The target was a YrbI-family 3-deoxy-D-manno-octulosonate 8-phosphate phosphatase from Synergistales.

Target sequence: MIRLFVLDVDGTLTEGEILLDGRGGETKRFDIQDGMGLVLLRRAGIGTAFLSGRASDPTDQRARDLGVPRCANGAADKLPLLRRWADEDGLTPEEVAYMGDDLPDLECLSWSGFPIVPSNGRPEALRLARYVTPRPGGRGAVRDAADRVLLANAREREGIHHP

Starting minibinder: GILDLLEDIKEEIENVEFDEEETLEAIETIKEYVENEEYSELLDYLEENQGSNLGSDLGGVILEYIQNEADREEALEVLDIIEEMVKEAAER

Co-folded model of the target and the binder:
């Protein structure tokens, strides 16, 4: 049963564009359906967390707006932090879904029991995916992932009695 | 609770492009599976139609009720409210 969903931000929750204003400011575009997906996971009692290798103020704002309780914004190495969050919640890798799209995500994707990659992810990431989302990063991929995690848990409840 | 979820669903419906006819058809299909307690078939339907339209994406809402096995009537009431929200948004 998946109990924690951790996702990369750039290229997964966003399209991967970097929008700089020349004055040190940065903006990000987020999809409303992805936000709803994260809300549905929280309501189902599934923990959520952002794990970003790029420090960015919009990432923290999005986490606050959606009630995502864990946001690592600028992590140099993702896997140790992912393992720490799992340990804090007493979870095995099989209980953790991880979503990412690129080389910095490969160790987390390999460690997770439910690795998810957006349709436009890198080939290296796609090869590790248990589920590839129909929609691309920043345009519904996280909603597809959230719905698939909910489906997987619902099937596991039904399948316990029908192997 | 449920009022907060419905407000979130309303915001999604008002801000996402969708085909009214396809969406209402999907909602009606989900209602039939819930009414008849055909939950394995509903899970198959939702998996097969994942990401295809707003109606099938609303399946995540219903999975909360199915996972609890508690309240078919509440699930049907929620689906009726969502159906009316879709009709109202499409009238624009």

All structures and binding changes below were computational predictions, not measurements.

The first mutant carried Leu63→Phe in binder helix 4, where the leucine had only grazed target Leu151 and Ala154. As far as predicted binding went, the mutation was highly detrimental. No reliable bound pose emerged, perhaps because the ring fitted poorly in a space shaped for leucine. The starting design remained the current lead.

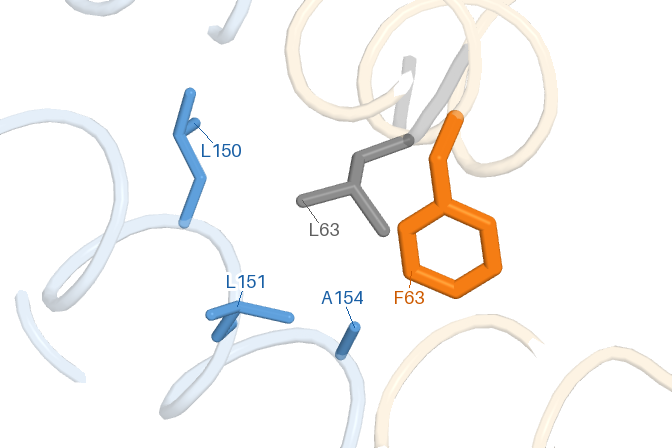
Leu63→Phe overlaid on the earlier pose, with the old side chain gray, the new one orange, and target Leu150, Leu151 and Ala154 blue. Throughout, dashed lines are the polar contacts of just the one model drawn; some don't hold up in repeat predictions, and the text doesn't count them.

Leu46→Phe and Gln50→His came together. Leu46, in helix 3, had rested against target Leu151, while the loop residue Gln50 had hydrogen-bonded to target Tyr131, Arg148 and the Asp144 backbone. The pair seemed to diminish predicted affinity and was dropped. Phe46 touched target Asp147 and Leu151, but His50 kept only the Tyr131 bond, and binder Asp57 lost its salt bridge to target Arg135. The thinner polar network may have been the cost, though neither mutation was isolated.

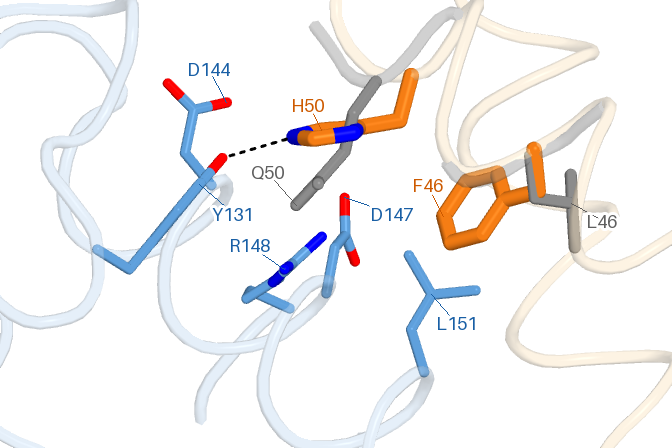
Leu46→Phe and Gln50→His with target Tyr131, Asp144, Asp147, Arg148 and Leu151.

Leu58→Gln changed a helix 4 residue that had lightly brushed target Arg143. With it, the model suggested, the binder might well bind far less avidly than the current lead. The complex could not be placed with confidence. So faint a contact did not explain this; the leucine may have supported the binder's own fold.

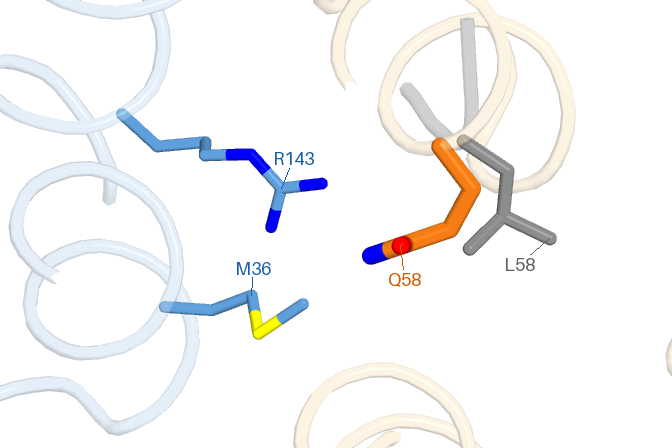
Leu58→Gln overlaid on the earlier pose, near target Met36 and Arg143.

Val61→Ser, also in helix 4, replaced a side chain lying against target Leu40. It was predicted to render the binder much less potent at binding than the current lead. No dependable pose remained, plausibly because a small, polar serine could not cover that hydrophobic surface.

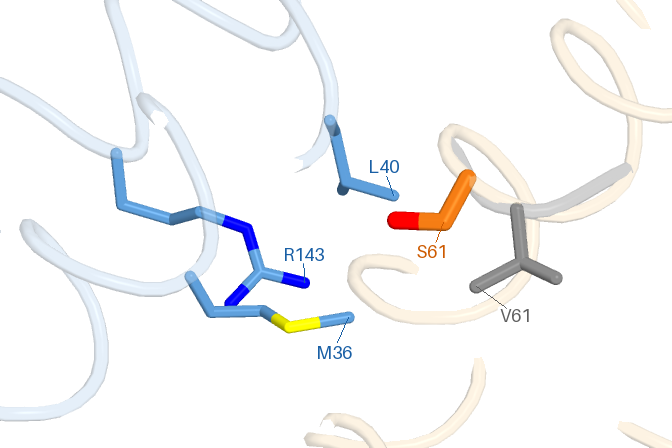
Val61→Ser on the earlier pose, with target Met36, Leu40 and Arg143.

Leu63→Ile returned to the residue skimming target Leu151 and Ala154. Per the model, it probably impaired recognition of the target severely. The binding mode was again unresolved. Isoleucine has leucine's size and hydrophobicity but branches nearer the backbone, which suggested that shape mattered here.

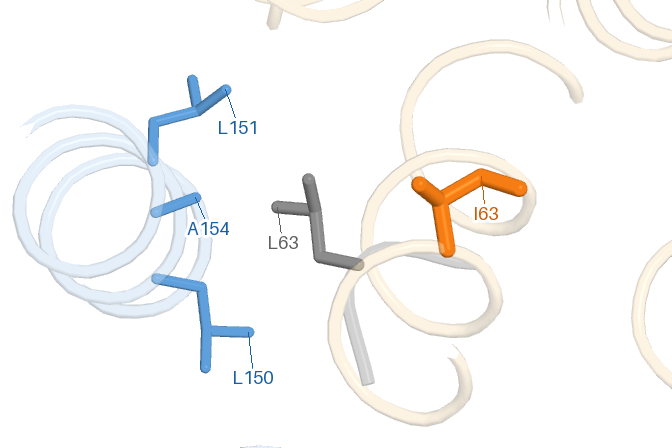
Leu63→Ile on the earlier pose, beside target Leu150, Leu151 and Ala154.

Looked next at Leu46→Asp, at the helix 3 contact with target Leu151. Predicted call: greatly reduced binding. There was no trustworthy pose to inspect, but a short carboxylate would likely give up hydrophobic packing and be costly to shield from water.

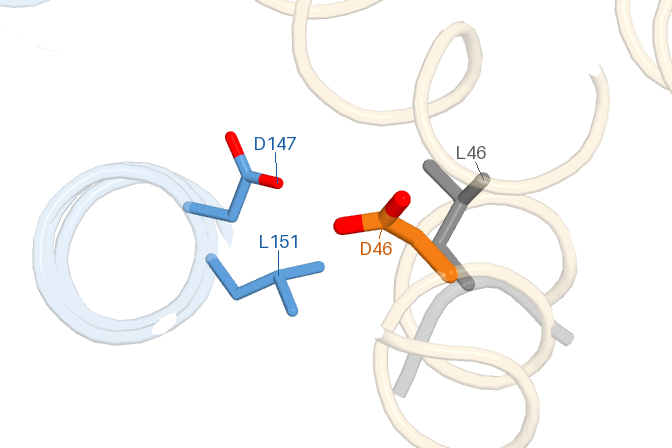
Leu46→Asp overlaid on the earlier pose, with target Asp147 and Leu151.

Leu58→Lys revisited the glancing contact with target Arg143. For modelled binding, the mutation was strongly detrimental. It left no well-defined complex. Repulsion from the arginine was possible, but uncharged glutamine had fared similarly, so loss of the hydrophobic leucine was the simpler inference.

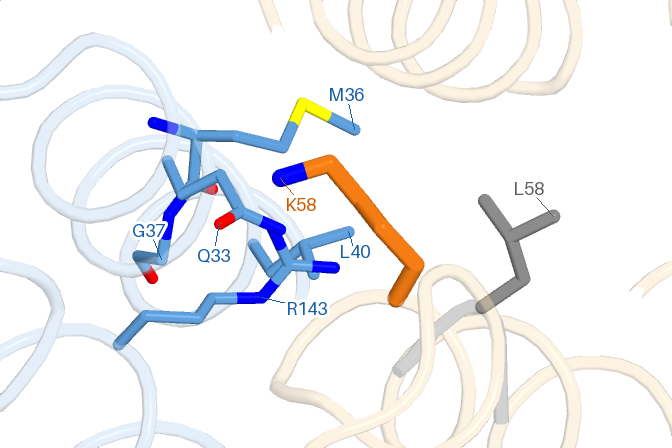
Leu58→Lys on the earlier pose, among target Gln33, Met36, Leu40 and Arg143.

The next mutant combined Asp4→Gly and Glu47→Gln. Asp4, in helix 1, had scarcely reached target Arg43, while Glu47, in helix 3, had formed salt bridges with target Arg148 and Arg155. Together the mutations seemed to diminish computed affinity sharply. No pose could be trusted. Neutralizing Glu47 would remove its salt bridges, and glycine may have loosened helix 1, but their effects could not be separated.

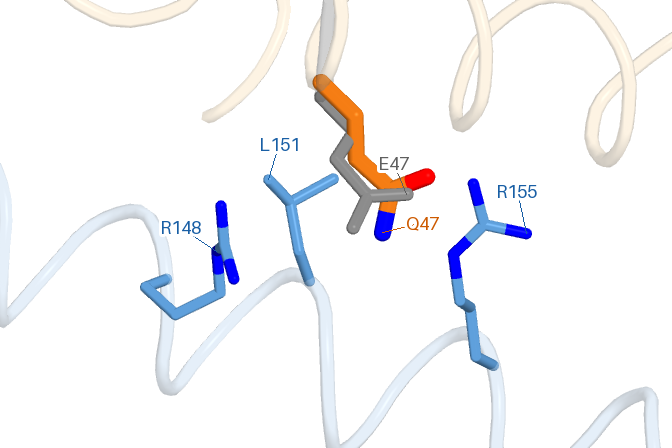
Glu47→Gln overlaid on the earlier pose, with target Arg148, Leu151 and Arg155.

Glu11→Phe altered a helix 1 residue that had leaned on target Ile32. The prediction was that it might render the binder far less potent at binding than the current lead. The model settled on no clear arrangement. The old contact did not explain this, since phenylalanine can ordinarily pack well against isoleucine.

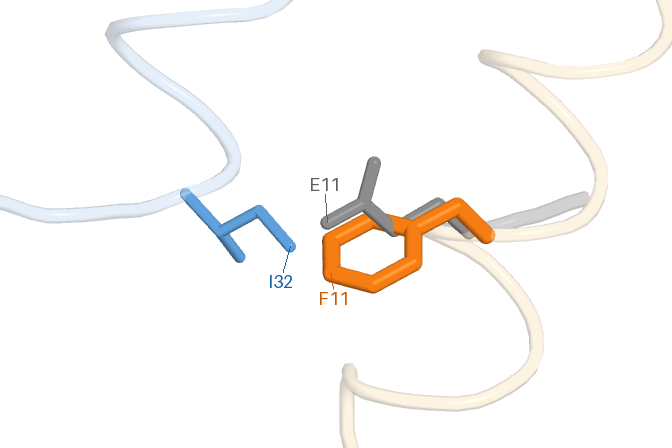
Glu11→Phe on the earlier pose, beside target Ile32.

Glu12→Lys lay next along helix 1. The glutamate had touched target Gln33 and Met36, hydrogen-bonded to Gln33 and paired with Arg143. Per the model, the mutation probably impaired recognition greatly. No credible pose was found, likely because a positive charge now faced the target's arginine.

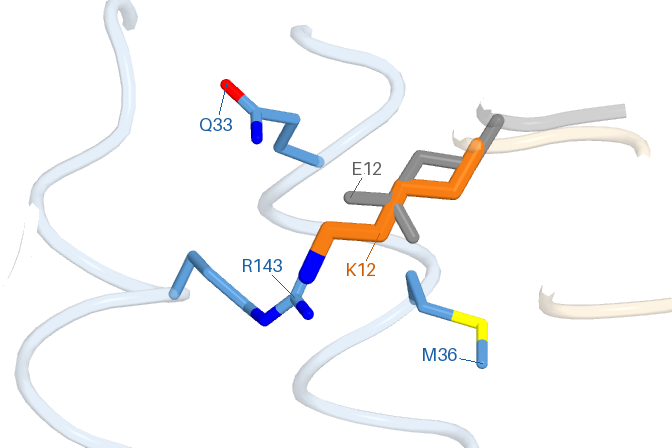
Glu12→Lys overlaid on the earlier pose, with target Gln33, Met36 and Arg143.

Asp8→Tyr was paired with Val16→Ala. Asp8, in helix 1, had contacted target Met36, and Val16, in the following loop, had contacted target Gln33. With both changes, the binder was expected to bind much less avidly. Its placement became uncertain. Crowding by tyrosine or packing lost with the valine could each have contributed.

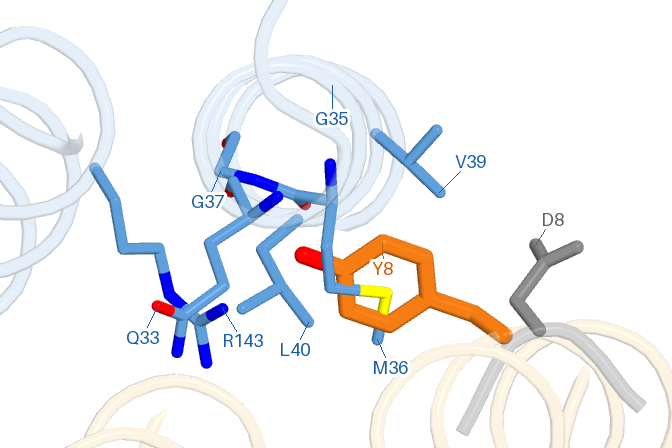
Asp8→Tyr on the earlier pose, near target Gln33, Met36, Val39, Leu40 and Arg143.

Looked at Ser52→Lys with Glu64→Thr. Ser52, in a loop, had made no lasting target contact, and Glu64, in helix 4, had just reached target Arg43. Predicted call: enhanced binding. Lys52 also lacked a steady partner, while Thr64 settled against target Ala44. A shorter, uncharged side chain may have suited that nonpolar spot, although neither mutation was tested alone. This double mutant became the current lead.

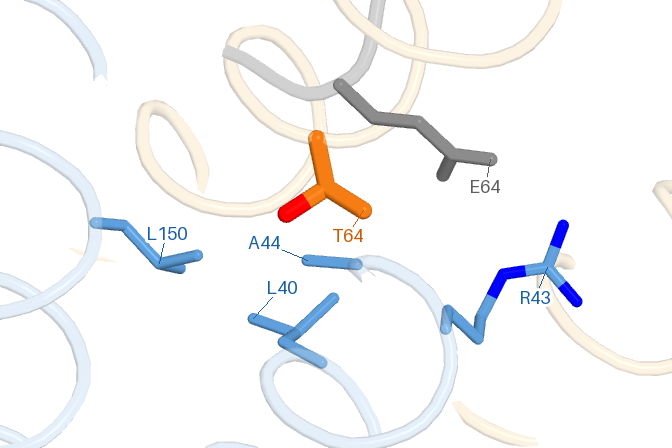
Glu64→Thr with target Leu40, Arg43, Ala44 and Leu150.

Glu12→Arg and Tyr39→Phe were made on that background. Glu12 had engaged target Gln33, Met36 and Arg143, and Tyr39, in helix 3, had grazed target Glu158. As far as computed binding went, the combination was very detrimental. It gave no reliable complex. The parallel with Lys12 pointed to charge reversal opposite the target's arginine, though a part for Phe39 could not be excluded.

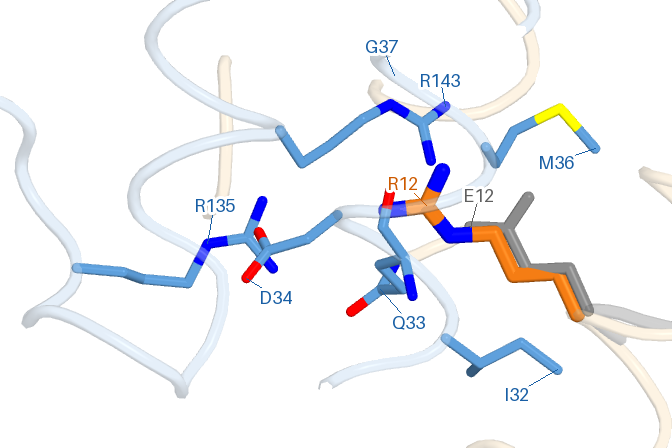
Glu12→Arg overlaid on the earlier pose, with target Gln33, Met36, Arg135 and Arg143.

Leu63→Pro changed a side chain that, in the current lead, sat against target Leu151. The mutation seemed to diminish modelled affinity drastically. No convincing pose resulted. Proline lacks the backbone amide hydrogen used in helical bonding, so it may have distorted helix 4 besides removing leucine's packing.

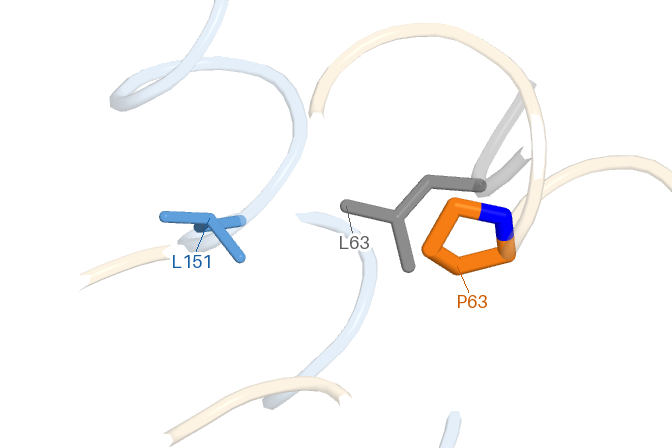
Leu63→Pro on the earlier pose, beside target Leu151.

Gly60→Val added a side chain in helix 4 where glycine had made only marginal contact with target Leu40. With it, the prediction ran, the binder might well bind far more avidly. Val60 nestled against target Asp147 and Leu150, probably filling space that glycine had left empty. Binder Glu47 gained contact with target Leu151, and binder Gln50 with target Asp147. Glu47 lost its salt bridge to target Arg148, and binder Leu63 its packing against target Leu151. The mutant became the current lead.

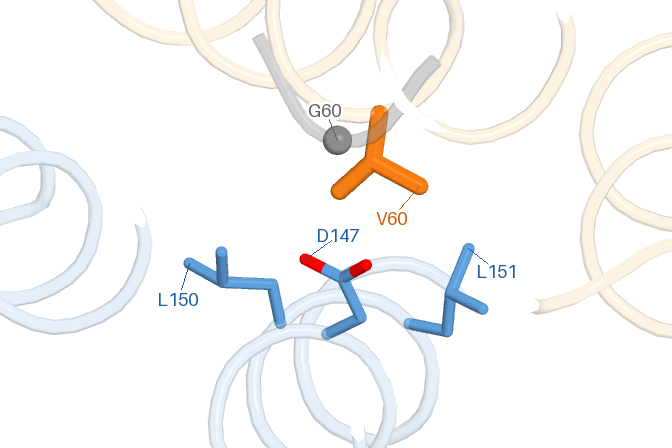
Gly60→Val with target Asp147, Leu150 and Leu151.

Leu43→Ile changed a helix 3 residue lying against target Ala154, Arg155 and Glu158. It was predicted to make the binder more potent at binding than the current lead. Ile43 kept the Ala154 and Arg155 contacts, while binder Val60 reached target Leu151 and binder Glu47 leaned on target Arg148. On the other hand, binder Glu11, Ser40 and Gln50 lost contacts with target Ile32, Glu158 and Asp147, respectively, and binder Asp57 neared the like-charged target Asp144. The helices may have seated better, but these mixed changes gave no clear explanation. Ile43 was carried forward.

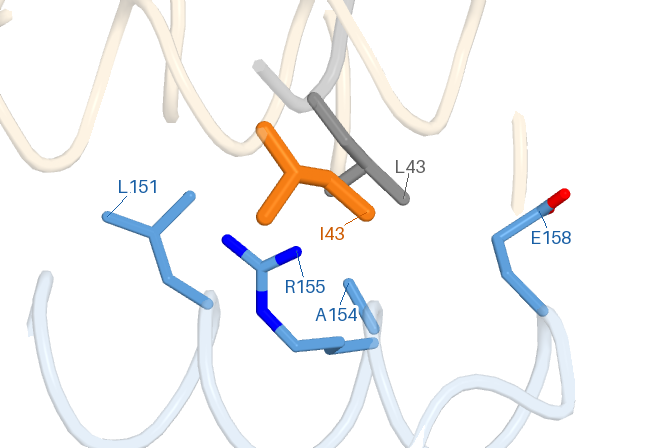
Leu43→Ile with target Leu151, Ala154, Arg155 and Glu158.

Gly51→Asp came with Leu63→Tyr. The loop glycine had brushed target Arg135 and Asp144, and Leu63 by now rested on target Ala154. Per the model, the pair probably impaired recognition severely, and it was not kept. Asp51 formed a salt bridge with target Arg135 but sat close to the negative Asp144. Tyr63 still touched target Ala154 and hydrogen-bonded to Glu158. Binder Glu11 regained target Ile32, while binder Glu47 and Gln50 stopped packing against target Arg148. Repulsion, a stiffer loop or another replacement of Leu63 may have outweighed the new bonds.

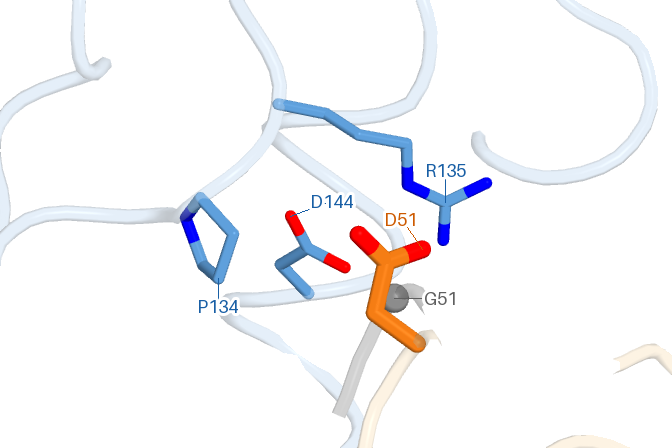
Gly51→Asp with target Pro134, Arg135 and Asp144.

Looked at Asn68→Leu with Val78→Met. Asn68, in helix 4, had skimmed target Ala44, and Val78, in helix 5, had no persistent target contact. Predicted call: enhanced binding. Leu68 packed against target Ala44, while Met78 found no steady partner. Binder Thr64 gained contact with target Leu40, and binder Gln67 a hydrogen bond to target Arg157, although binder Leu63 no longer packed against target Ala154. Better hydrophobic coverage was a plausible reason, but an indirect effect of Met78 remained possible. Both mutations were kept.

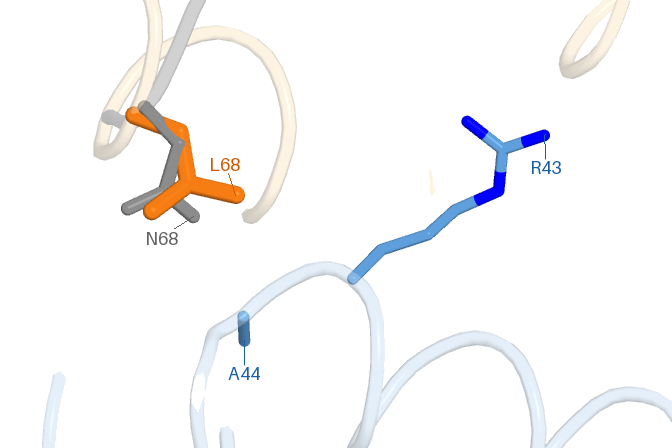
Asn68→Leu with target Arg43 and Ala44.

That mutant was the best overall and was predicted to bind far better than the starting design, with a confidently modelled interface. It carried Leu43→Ile, Ser52→Lys, Gly60→Val, Glu64→Thr, Asn68→Leu and Val78→Met.

Final sequence: GILDLLEDIKEEIENVEFDEEETLEAIETIKEYVENEEYSELIDYLEENQGKNLGSDLGVVILTYIQLEADREEALEMLDIIEEMVKEAAER

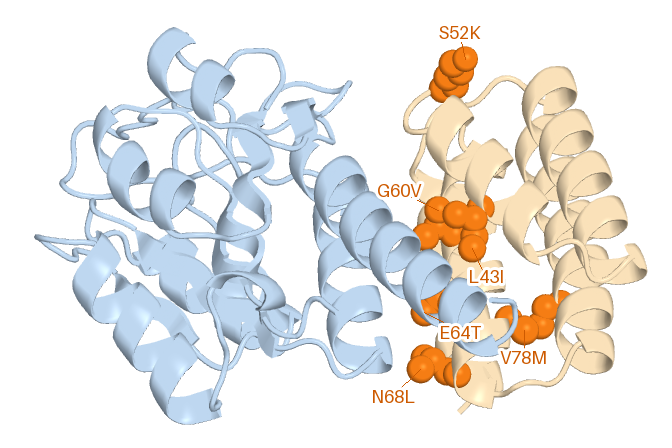
The whole final complex, with the target pale blue, the binder pale orange and side chains that differ from the start as orange spheres.

The predictions favored a binder that covered the target's hydrophobic helix surfaces with compact, mostly aliphatic side chains. Binder Val60, against target Asp147, Leu150 and Leu151, gave the clearest single gain, and Ile43 was preferred to leucine beside target Ala154 and Arg155. Binder Leu46 covered target Leu151, and Val61 covered target Met36 and Leu40. Binder Thr64 and Leu68 extended the packing over target Leu40 and Ala44, though each arrived with a second mutation.

Around that patch, the favored designs met the target's arginines with acids: binder Asp8 faced Arg43, Glu12 faced Arg143, Asp44 and Glu47 faced Arg155, and Asp57 faced Arg135. Binder Gln50 supplied hydrogen bonds to target Tyr131, Asp144 and Arg148, as Gln67 did to target Arg157.

The predictions disfavored a positive charge at binder position 12, phenylalanine at 11, and polar or charged replacements for Leu46, Leu58 or Val61. They also favored keeping Leu63, since every mutant that replaced it fared far worse. Light contact with the target did not mean that a binder residue was free to change.